The target is prefoldin subunit 5 (PFD5) from Arabidopsis thaliana.

Target sequence: MASSSSRGEMEKMGIDQLKALKEQADLEVNLLQDSLNNIRTATVRLDAAAAALNDLSLRPQGKKMLVPLTASLYVPGTLDEADKVLVDIGTGYFIEKTMDDGKDYCQRKINLLKSNFDQLFEVAAKKKSVADEAGMVLQAKVKQLTAATTS

Starting antibody Fv, with heavy (HC) and light (LC) chains each numbered sequentially: VH: EVQLVESGGGLVRPGRSLRLSCTVSGFTFGDYAMSWVRQAPGKGLEWISFIRSKAYGETTEYAASVKGRFTISRDDSKNIAYLQMNSLKTEDTAVYYCARDEDYGIYWEGYFDLWGQGTTVTVSS VL: DIQMTQSPSSLSASVGDRVTITCRTSQGISSALAWYQQKPGKAPKLLIFDASSLESGVPSRFSGSGSGTVFTLTISSLQPEDFAAYYCQQFNSYPLTFGQGTRLEIK

Here is the predicted structure of the unmutated complex.
């Protein structure tokens, strides 16, 4: 809709209409760019969580460690629930999973996020093209108006 | 209150078109992905389409049984989701539900925590 | 497409009984499974998500278990309001698919 077929419609628009179109398109591009960044950040976070879960699953349950009571005093302790974790899902919420379910959740979500990133990137590129086209038509109309008034 | 209300169902002949509406109230519609799920008489549930929020491009998915014939859309300013059904067949006869995708921000989980009461579409010669 | 097969297709039971419904998938879906209850003439209601997580407001007599390709819904002590149809649904990949349903009827 907003590709080459819309250029003829832009050529018919007044300068004020073109400014409004460009401003709205620029705003939408910025919002889509923020969403792309959110997806990228969530993907990185899930990758890190999956790596941590994999590392944790290689450790034996009940492995002894020192548990601090004060800055100078430690007691023996053990890893209590080695097969359960809380997963940060990136919205301020945590969910409890077994380590295997947590790893699978992370991978499923990474796959979903990568697929959506590709689709959203294409949507953002198309909207950016509309913004750029509107800008070029606007600049051409201003030049024509300026040339007409000086001649 | 939080609710989804479907409308636009009715009796139509095969080959005709019909548009369903899902009117949303009680929550910020623009933040959510939405689906249509149908149930033929005496049969089970069939997911048919899904649309993401505007922030995530209003991108869509379709079941093979409706792809190319049905179009999901949304108008966030009116709090309405739509299902445009073209080239209707007798096997499209069903109760059509709109449903809210459970969404922890950007995760579009794919299960539905809120359903409308449904609207009936009957396709018969 | 991921095929979902429920067993049994129908089941008769008495109030107070323990009931188990099984959902099998044609390929692994990890824990990406939901269970719904549907009463006659009503929309489905979400009971369980992520295979075993109980939706808010759902009685604790409902529980879910399983991972991979085999999942179960258990009702520990049937109540009169539990006689309904039950559906499993996978959300691992598109298209989203449902089981064919299990009718739970009063004996």
């Amino acid at each position: 809709m907003a590709s080459s077929s819309s250029r003829g419609e832009m050529e018919k628009m007044g300068i004020d209409q073109l400014k409004a179109l460009k401003e709205q398109a620029d705003l939408e591009v910025n919002l889509l760019q923020d969403s792309l960044n959110n997806i990228r950040t969530a993907t990185v976070r899930l990758d890190a969580a999956a790596a941590a879960l994999n590392d944790l699953s290689l450790r034996p349950q009940g492995k002894k460690m020192l548990v601090p009571l004060t800055a100078s005093l430690y007691v023996p302790g053990t890893l209590d629930e080695a097969d359960k974790v809380l997963v940060d899902i990136g919205t301020g919420y945590f969910i409890e999973k077994t380590m295997d379910d947590g790893k699978d959740y992370c991978q499923r979500k990474i796959n979903l996020l990568k697929s959506n990133f590709d689709q959203l990137f294409e949507v953002a590129a198309k909207k950016k093209s509309v913004a750029d086209e509107a800008g070029m038509v606007l600049q051409a109309k201003v030049k024509q108006l300026t040339a007409a008034t000086t001649s | 209150e939080v609710q989804l209300v479907e409308s636009g169902g009715g009796l139509v002949r095969p080959g005709r078109s019909l548009r369903l509406s899902c009117t949303v109230s009680g929550f910020t519609f623009g933040d959510y992905a939405m689906s249509w799920v149908r149930q033929a008489p005496g049969k089970g549930l069939e997911w048919i389409s899904f649309i993401r929020s505007k922030a995530y491009g209003e991108t869509t998915e379709y079941a093979a049984s409706v792809k190319g014939r049905f179009t999901i859309s949304r108008d966030d300013s009116k709090n309405i989701a739509y299902l445009q059904m073209n080239s209707l067949k007798t096997e499209d006869t069903a109760v059509y539900y709109c449903a809210r995708d459970e969404d922890y921000g950007i995760y579009w989980e794919g299960y539905f925590d809120l359903w409308g009461q449904g609207t009936t579409v009957t396709v018969s010669s | 497409d991921i095929q979902m097969t429920q067993s049994p297709s129908s089941l008769s039971a008495s109030v107070g009984d323990r009931v188990t419904i099984t959902c099998r998938t044609s390929q692994g879906i990890s824990s990406a499974l939901a269970w719904y209850q549907q009463k006659p003439g009503k929309a489905p209601k979400l009971l369980i998500f992520d295979a075993s997580s109980l939706e808010s407001g759902v009685p604790s007599r409902f529980s879910g278990s399983g991972s991979g390709t085999v999942f179960t819904l258990t009702i520990s002590s049937l109540q009169p309001e539990d006689f309904a149809a039950y559906y499993c649904q996978q959300f691992n990949s598109y298209p989203l698919t449902f089981g064919q349903g299990t009718r739970l009827e009063i004996k």

Every structure here is computer-generated, and every effect on binding is predicted from those models rather than measured.

The first candidate is HC E58G+Y104F. HC Glu58 has no steady contact with the target, while HC Tyr104 rests against the target's Ile89. Given these replacements, the variant is expected to bind less well than the starting design, our baseline. HC Phe104 leans on target Thr91 instead, and HC Tyr107 also leaves Ile89. Poorer cover of that hydrophobic side chain may be the cost.

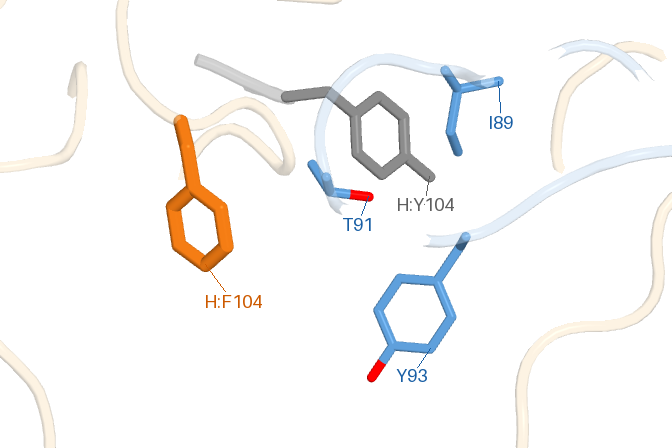
HC Y104F near target Ile89, Thr91 and Tyr93, with the old side chain gray, the new one orange and target residues blue. Here and below, any dashes link polar atoms that lie close in one sampled model; a bond that most other predictions lack is treated as absent in the text.

Next comes HC R52H+A55T with LC N92Y. HC Arg52 hydrogen-bonds to target Asn116, the HC Ala55 backbone bonds to Ser35, and LC Asn92 lies against Arg108. This one is probably indistinguishable from the baseline in modelled binding. HC His52 touches Asn116 without the bond, HC Thr55 bonds through its backbone to target Asn38, and LC Tyr92 stays on Arg108. The trades appear to cancel.

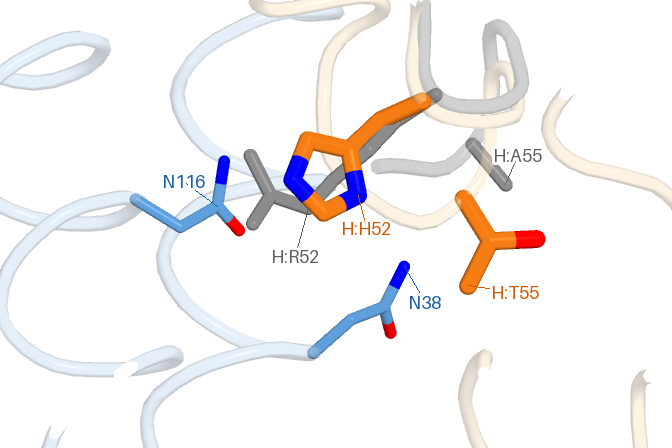
HC A55T+R52H near target Asn38 and Asn116, with the old binder laid onto the new pose.

HC E58G+E61R removes two negative charges, of which only the framework's HC Glu61 grazes the target, at Gln119. The pair is expected to leave binding as is. The pose shifts, but HC Arg61 still only grazes Gln119, perhaps too peripherally for charge to matter.

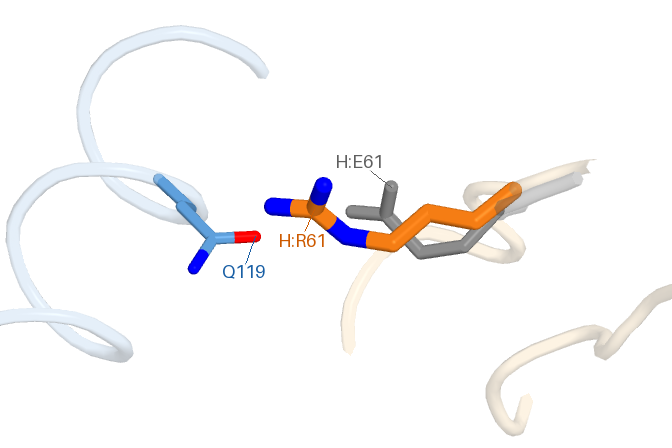
HC E61R near target Gln119, with the old binder laid onto the new pose.

HC E58G now joins LC F91Y+N92D. LC Phe91 brushes target Arg108, and LC Asn92 sits against it. Honestly, the mutant looks like a wash in the prediction. LC Tyr91 makes the same light contact, and LC Asp92 has no steady partner. An acid placed near an arginine does not automatically form a salt bridge.

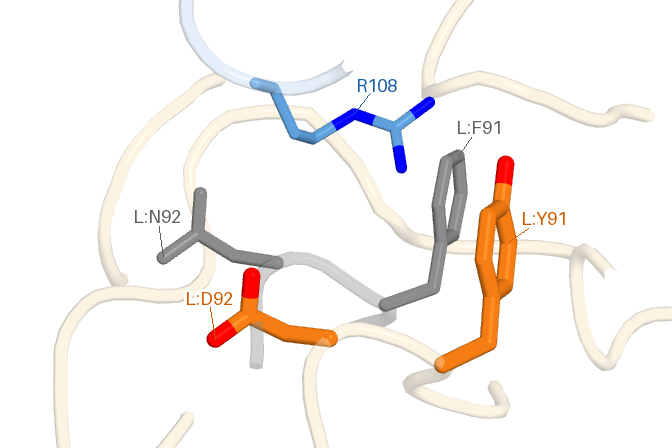
LC F91Y+N92D near target Arg108.

HC E58G with LC Y94W changes two residues that have no lasting target contact. Given these replacements, the variant is expected to equal the baseline, still the starting design. LC Trp94 finds no partner either, so its larger ring seems to go unused.

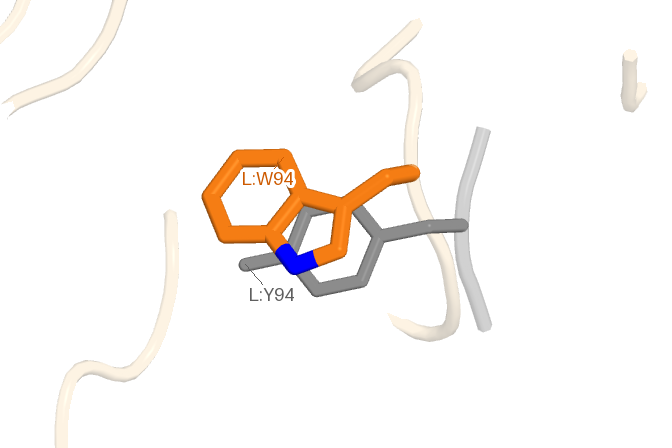
LC Y94W, with no target residue close enough to draw.

In HC E58G+D103S+G105D, none of the original residues engages the target steadily. The model flags this one as probably a little tighter, and it becomes the baseline. HC Asp105 skims target Ile89, and the pose shifts: HC Ala55 meets Leu31, and the backbones of HC Ile106 and Tyr107 hydrogen-bond to target Asn116. Replacing a flexible glycine may favor this shape of CDR-H3, though the three changes cannot be separated.

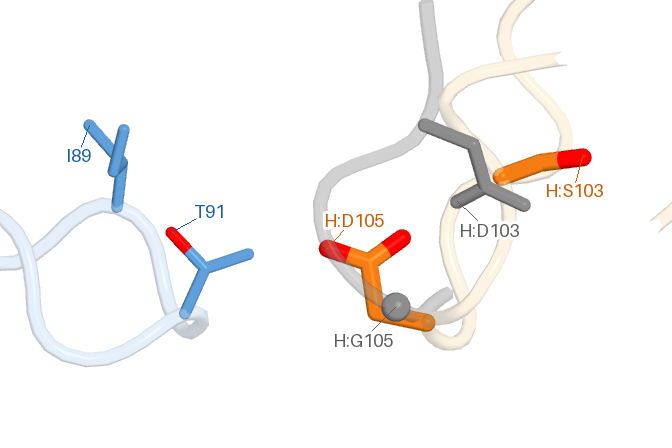
HC G105D+D103S near target Ile89 and Thr91.

HC A33Y+S103D+D105G restores the original CDR-H3 and adds a ring to CDR-H1. Of the outgoing residues, only HC Asp105 brushes the target, at Ile89. The combination is expected to weaken binding. None of the new residues makes steady contact, and HC Trp108 comes off target Leu120, suggesting an indirect cost through loop shape.

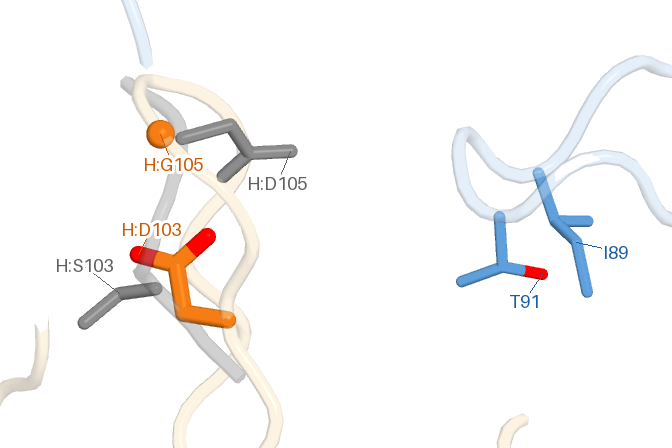
HC S103D+D105G near target Ile89 and Thr91.

The same reversal, HC S103D+D105G, is next paired with LC S30Y, where the serine lies against target Arg108. The modelled mutant looks like a step backward, though with some doubt. LC Tyr30 covers target Asp104 as well as Arg108, but the HC loses contact with target Leu31 and Leu120. Those hydrophobic losses may outweigh the gain.

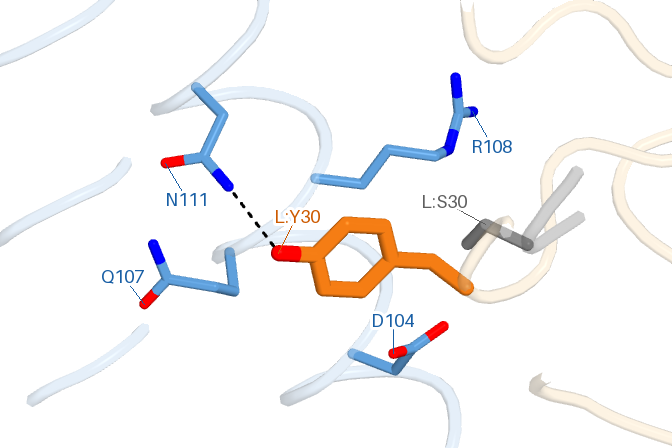
LC S30Y near target Asp104, Gln107, Arg108 and Asn111.

HC E61Y+S103D+D105G combines the reversal with a change at HC Glu61, which has no steady partner in this baseline. With these replacements, binding is expected to fall short of the baseline. HC Tyr61 hydrogen-bonds to target Gln119, but HC Trp108 leaves both Gln119 and Leu120. The recurring loss at Leu120 casts suspicion on the shared reversal.

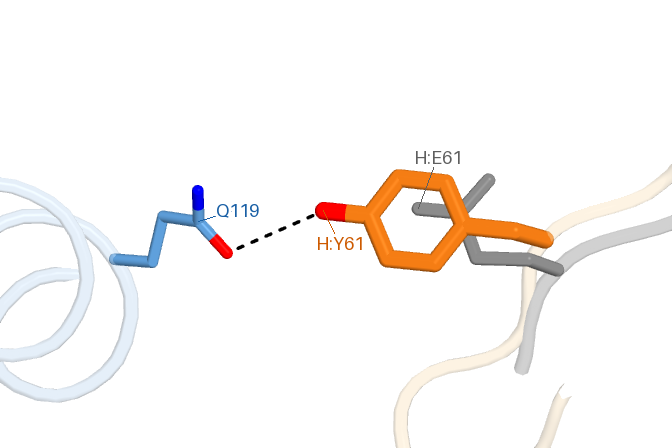
HC E61Y near target Gln119.

HC T59I+S103D leaves HC Asp105 in place. HC Thr59 only just reaches target Val123, and HC Ser103 has no steady contact. The prediction flags this pair as tighter, making it the new baseline. HC Ile59 settles against target Gln119 and Val123, while HC Asp103 forms a salt bridge with Lys109. Both make chemical sense: isoleucine offers valine a nonpolar surface, and aspartate complements lysine's charge.

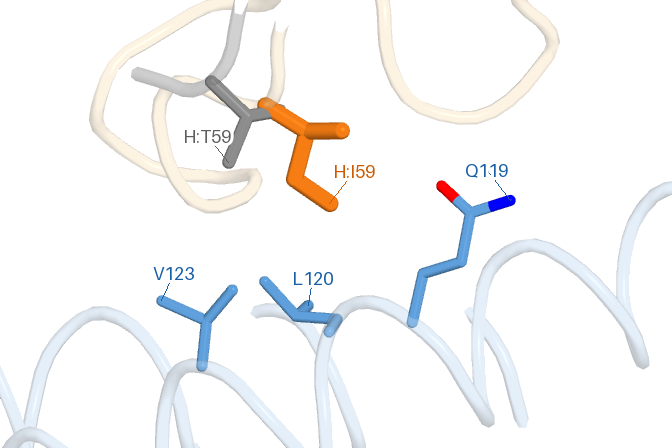
HC T59I near target Gln119, Leu120 and Val123.

HC I59Y+D105G replaces that isoleucine on target Gln119 and Val123, along with HC Asp105, now without steady contact. The pair is expected to weaken binding sharply. The model cannot place the antibody reliably, so there are no contacts to interpret. A bulky ring and a looser loop are both possible causes.

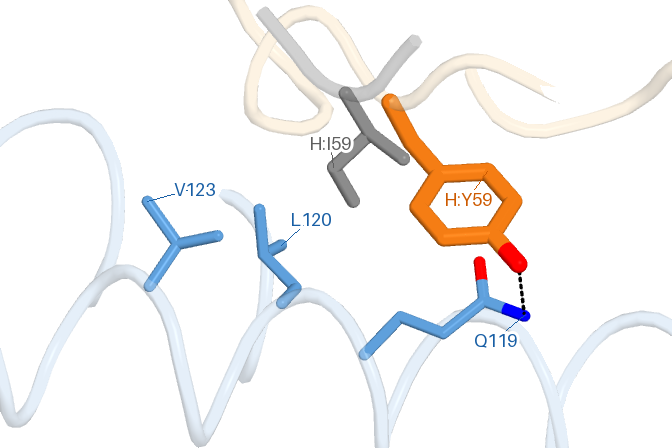
HC I59Y near target Gln119, Leu120 and Val123.

HC I59T+D105G with LC A32D alters the same HC positions, plus an alanine lying against target Arg108. Honestly, the mutant looks like a large step backward in predicted binding. Again no dependable pose emerges. Aspartate might fit poorly where the small alanine sat, but the HC changes could also be responsible.

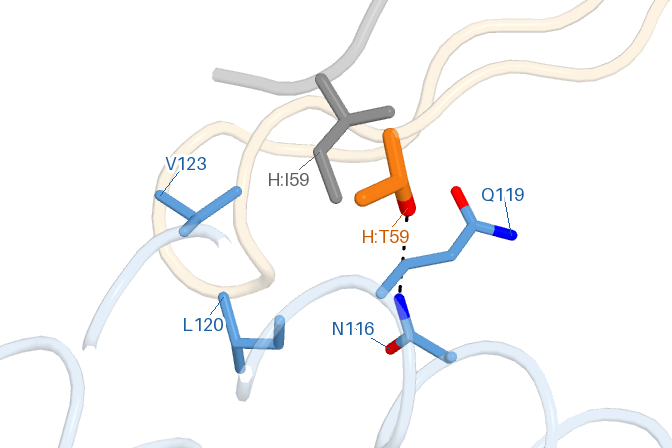
HC I59T near target Asn116, Gln119, Leu120 and Val123.

HC I59T+D103T+D105G changes those two HC positions along with HC Asp103, the salt-bridge partner of target Lys109. Given this trio, the variant is expected to bind less well than the baseline. In a shifted pose, HC Thr59 bonds to target Asn116 and touches Leu120, HC Thr103 has no partner, and HC Gly105 skims Thr91 and Tyr93. Apparently these do not make up for the salt bridge and the isoleucine's packing.

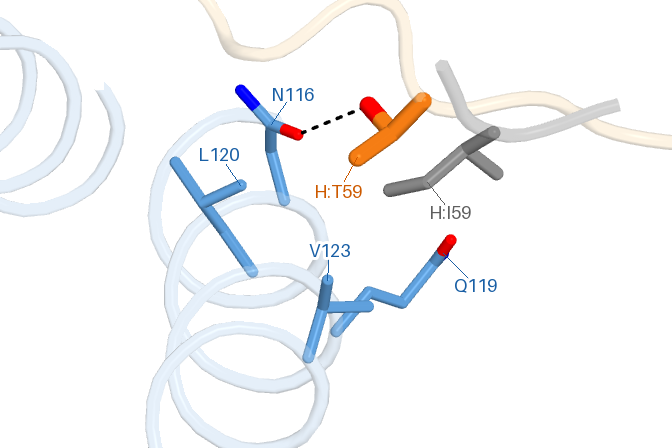
HC I59T beside target Asn116, Gln119, Leu120 and Val123.

Next is HC E102R with LC D50E+S53I. HC Glu102 has no steady contact, LC Asp50 pairs with target Lys97 and Arg108 while touching Tyr105, and LC Ser53 grazes Ile95. The set is expected to improve binding slightly, and becomes the baseline. LC Ile53 nestles against target Ile89, Tyr93 and Ile95, a hydrophobic strand patch that plausibly prefers it to serine. LC Glu50 keeps Tyr105 and Arg108 but drops Lys97, and HC Arg102 brushes target Thr91 and Tyr93. Any of the three could contribute.

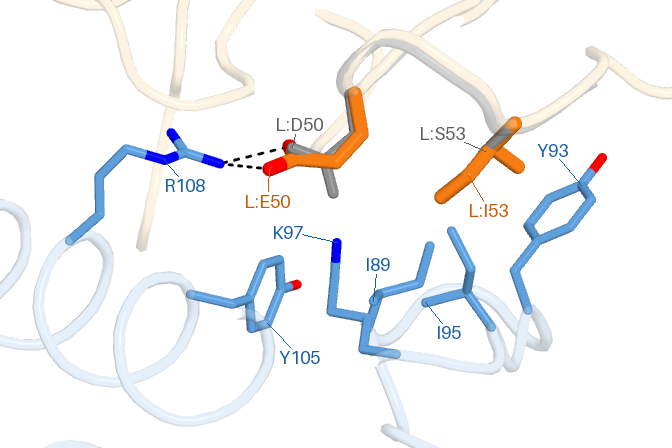
LC D50E+S53I near target Ile89, Tyr93, Ile95, Lys97, Tyr105 and Arg108.

HC I106V with LC S56V trims an isoleucine that touches target Ile39, Ala42 and Leu113, and replaces an unengaged serine. Computed binding is probably indistinguishable from the baseline. HC Val106 trades Ala42 for Asn38 and keeps the rest, including its backbone bond to Asn116, while LC Val56 only skims target Tyr93. The smaller branched side chain seems adequate.

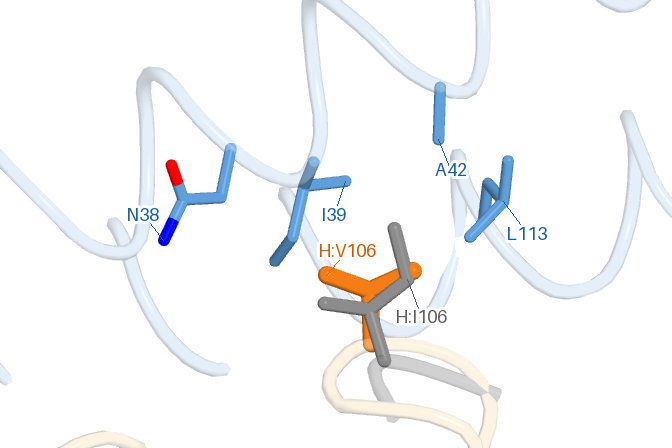
HC I106V near target Asn38, Ile39, Ala42 and Leu113.

HC A33T+G110D with LC L96Y changes three residues with no steady hold on the target. In the prediction, the mutant looks like a wash. The new residues stay unengaged, and gains elsewhere, such as HC Lys54 on target Leu31, may offset losses, such as the HC Arg52 bond to Asn116.

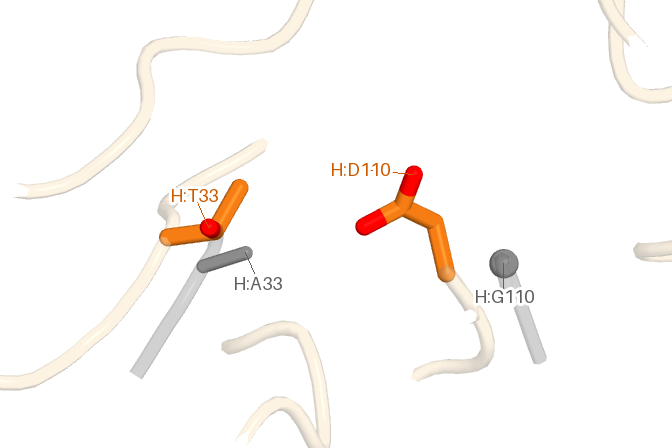
HC A33T+G110D, with no target residue close enough to draw.

HC G58Y with LC N92L replaces an unengaged glycine and an asparagine that now only grazes target Arg108. Given this pair, the variant is expected to surpass the baseline in binding, and is carried forward. LC Leu92 lies against Arg108, perhaps along its nonpolar stem. HC Tyr58 makes no steady contact, but nearby HC Lys54 and Ala55 pick up target Leu31. Since earlier candidates kept or lost the contact at LC 92 with little effect, a subtle change in CDR-H2 may matter too.

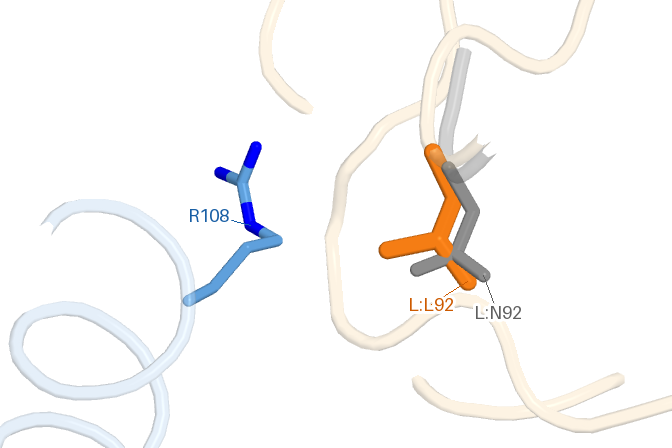
LC N92L near target Arg108.

HC I106W+Y107W enlarges two residues whose backbones bond to target Asn116. HC Ile106 also touches Leu113, and HC Tyr107 sits among target Leu46, Lys109, Leu112 and Leu113. The pair is expected to leave binding about as is, so the baseline stays. HC Trp106 only brushes target Ala42 and Leu113, HC Trp107 meets Leu46, Thr70 and Lys109, and LC Ile53 moves to Ser72 and Leu73. One set of contacts seems to substitute for another.

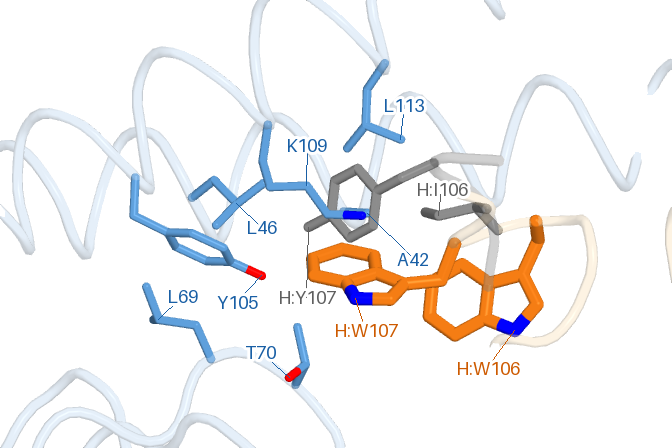
HC Y107W+I106W near target Ala42, Leu46, Leu69, Thr70, Tyr105, Lys109 and Leu113, with the old binder laid onto the new pose.

The best design overall carries HC E58Y+T59I+E102R+G105D and LC D50E+S53I+N92L. It is predicted to bind far better than the start, with moderate confidence in the modelled interface.

Final sequence: VH: EVQLVESGGGLVRPGRSLRLSCTVSGFTFGDYAMSWVRQAPGKGLEWISFIRSKAYGYITEYAASVKGRFTISRDDSKNIAYLQMNSLKTEDTAVYYCARDRDYDIYWEGYFDLWGQGTTVTVSS VL: DIQMTQSPSSLSASVGDRVTITCRTSQGISSALAWYQQKPGKAPKLLIFEASILESGVPSRFSGSGSGTVFTLTISSLQPEDFAAYYCQQFLSYPLTFGQGTRLEIK

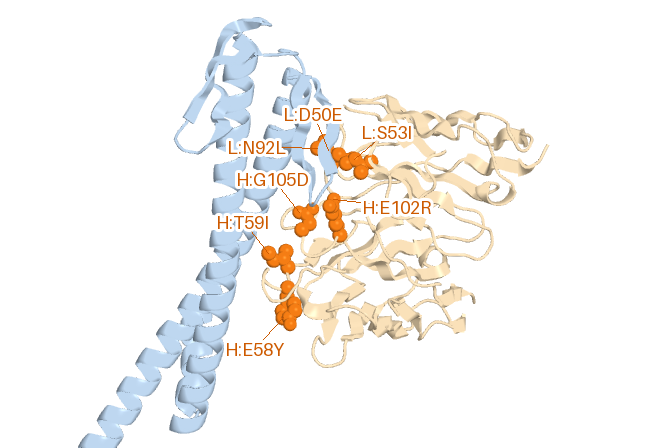
The whole final complex, with the target pale blue, the binder pale orange and side chains that differ from the start as orange spheres.

The predictions favor a binder that covers PFD5's helices with nonpolar and aromatic side chains: HC Tyr56 on target Ile39 and Leu120, HC Ile59 on Gln119 and Val123, isoleucine or valine at HC 106 on Leu113, and an aromatic at HC 107 on Leu46. Target Asn116 takes hydrogen bonds from HC Arg52 and the CDR-H3 backbone, with HC Trp108 alongside, and LC Ile53 covers the hydrophobic strand patch.

The target's basic Arg108 and Lys109 suit acids, with HC Glu109 reaching both and LC Glu50 reaching Arg108, which LC Ala32 and Leu92 also flank. The predictions favor keeping HC Asp105 despite its scant contact, since every candidate restoring glycine there fares worse or probably worse, although never as a lone change. They argue most strongly against combining that glycine with HC Tyr59, or with HC Thr59 and LC Asp32, and they offer no reward for simply enlarging HC 106 and 107.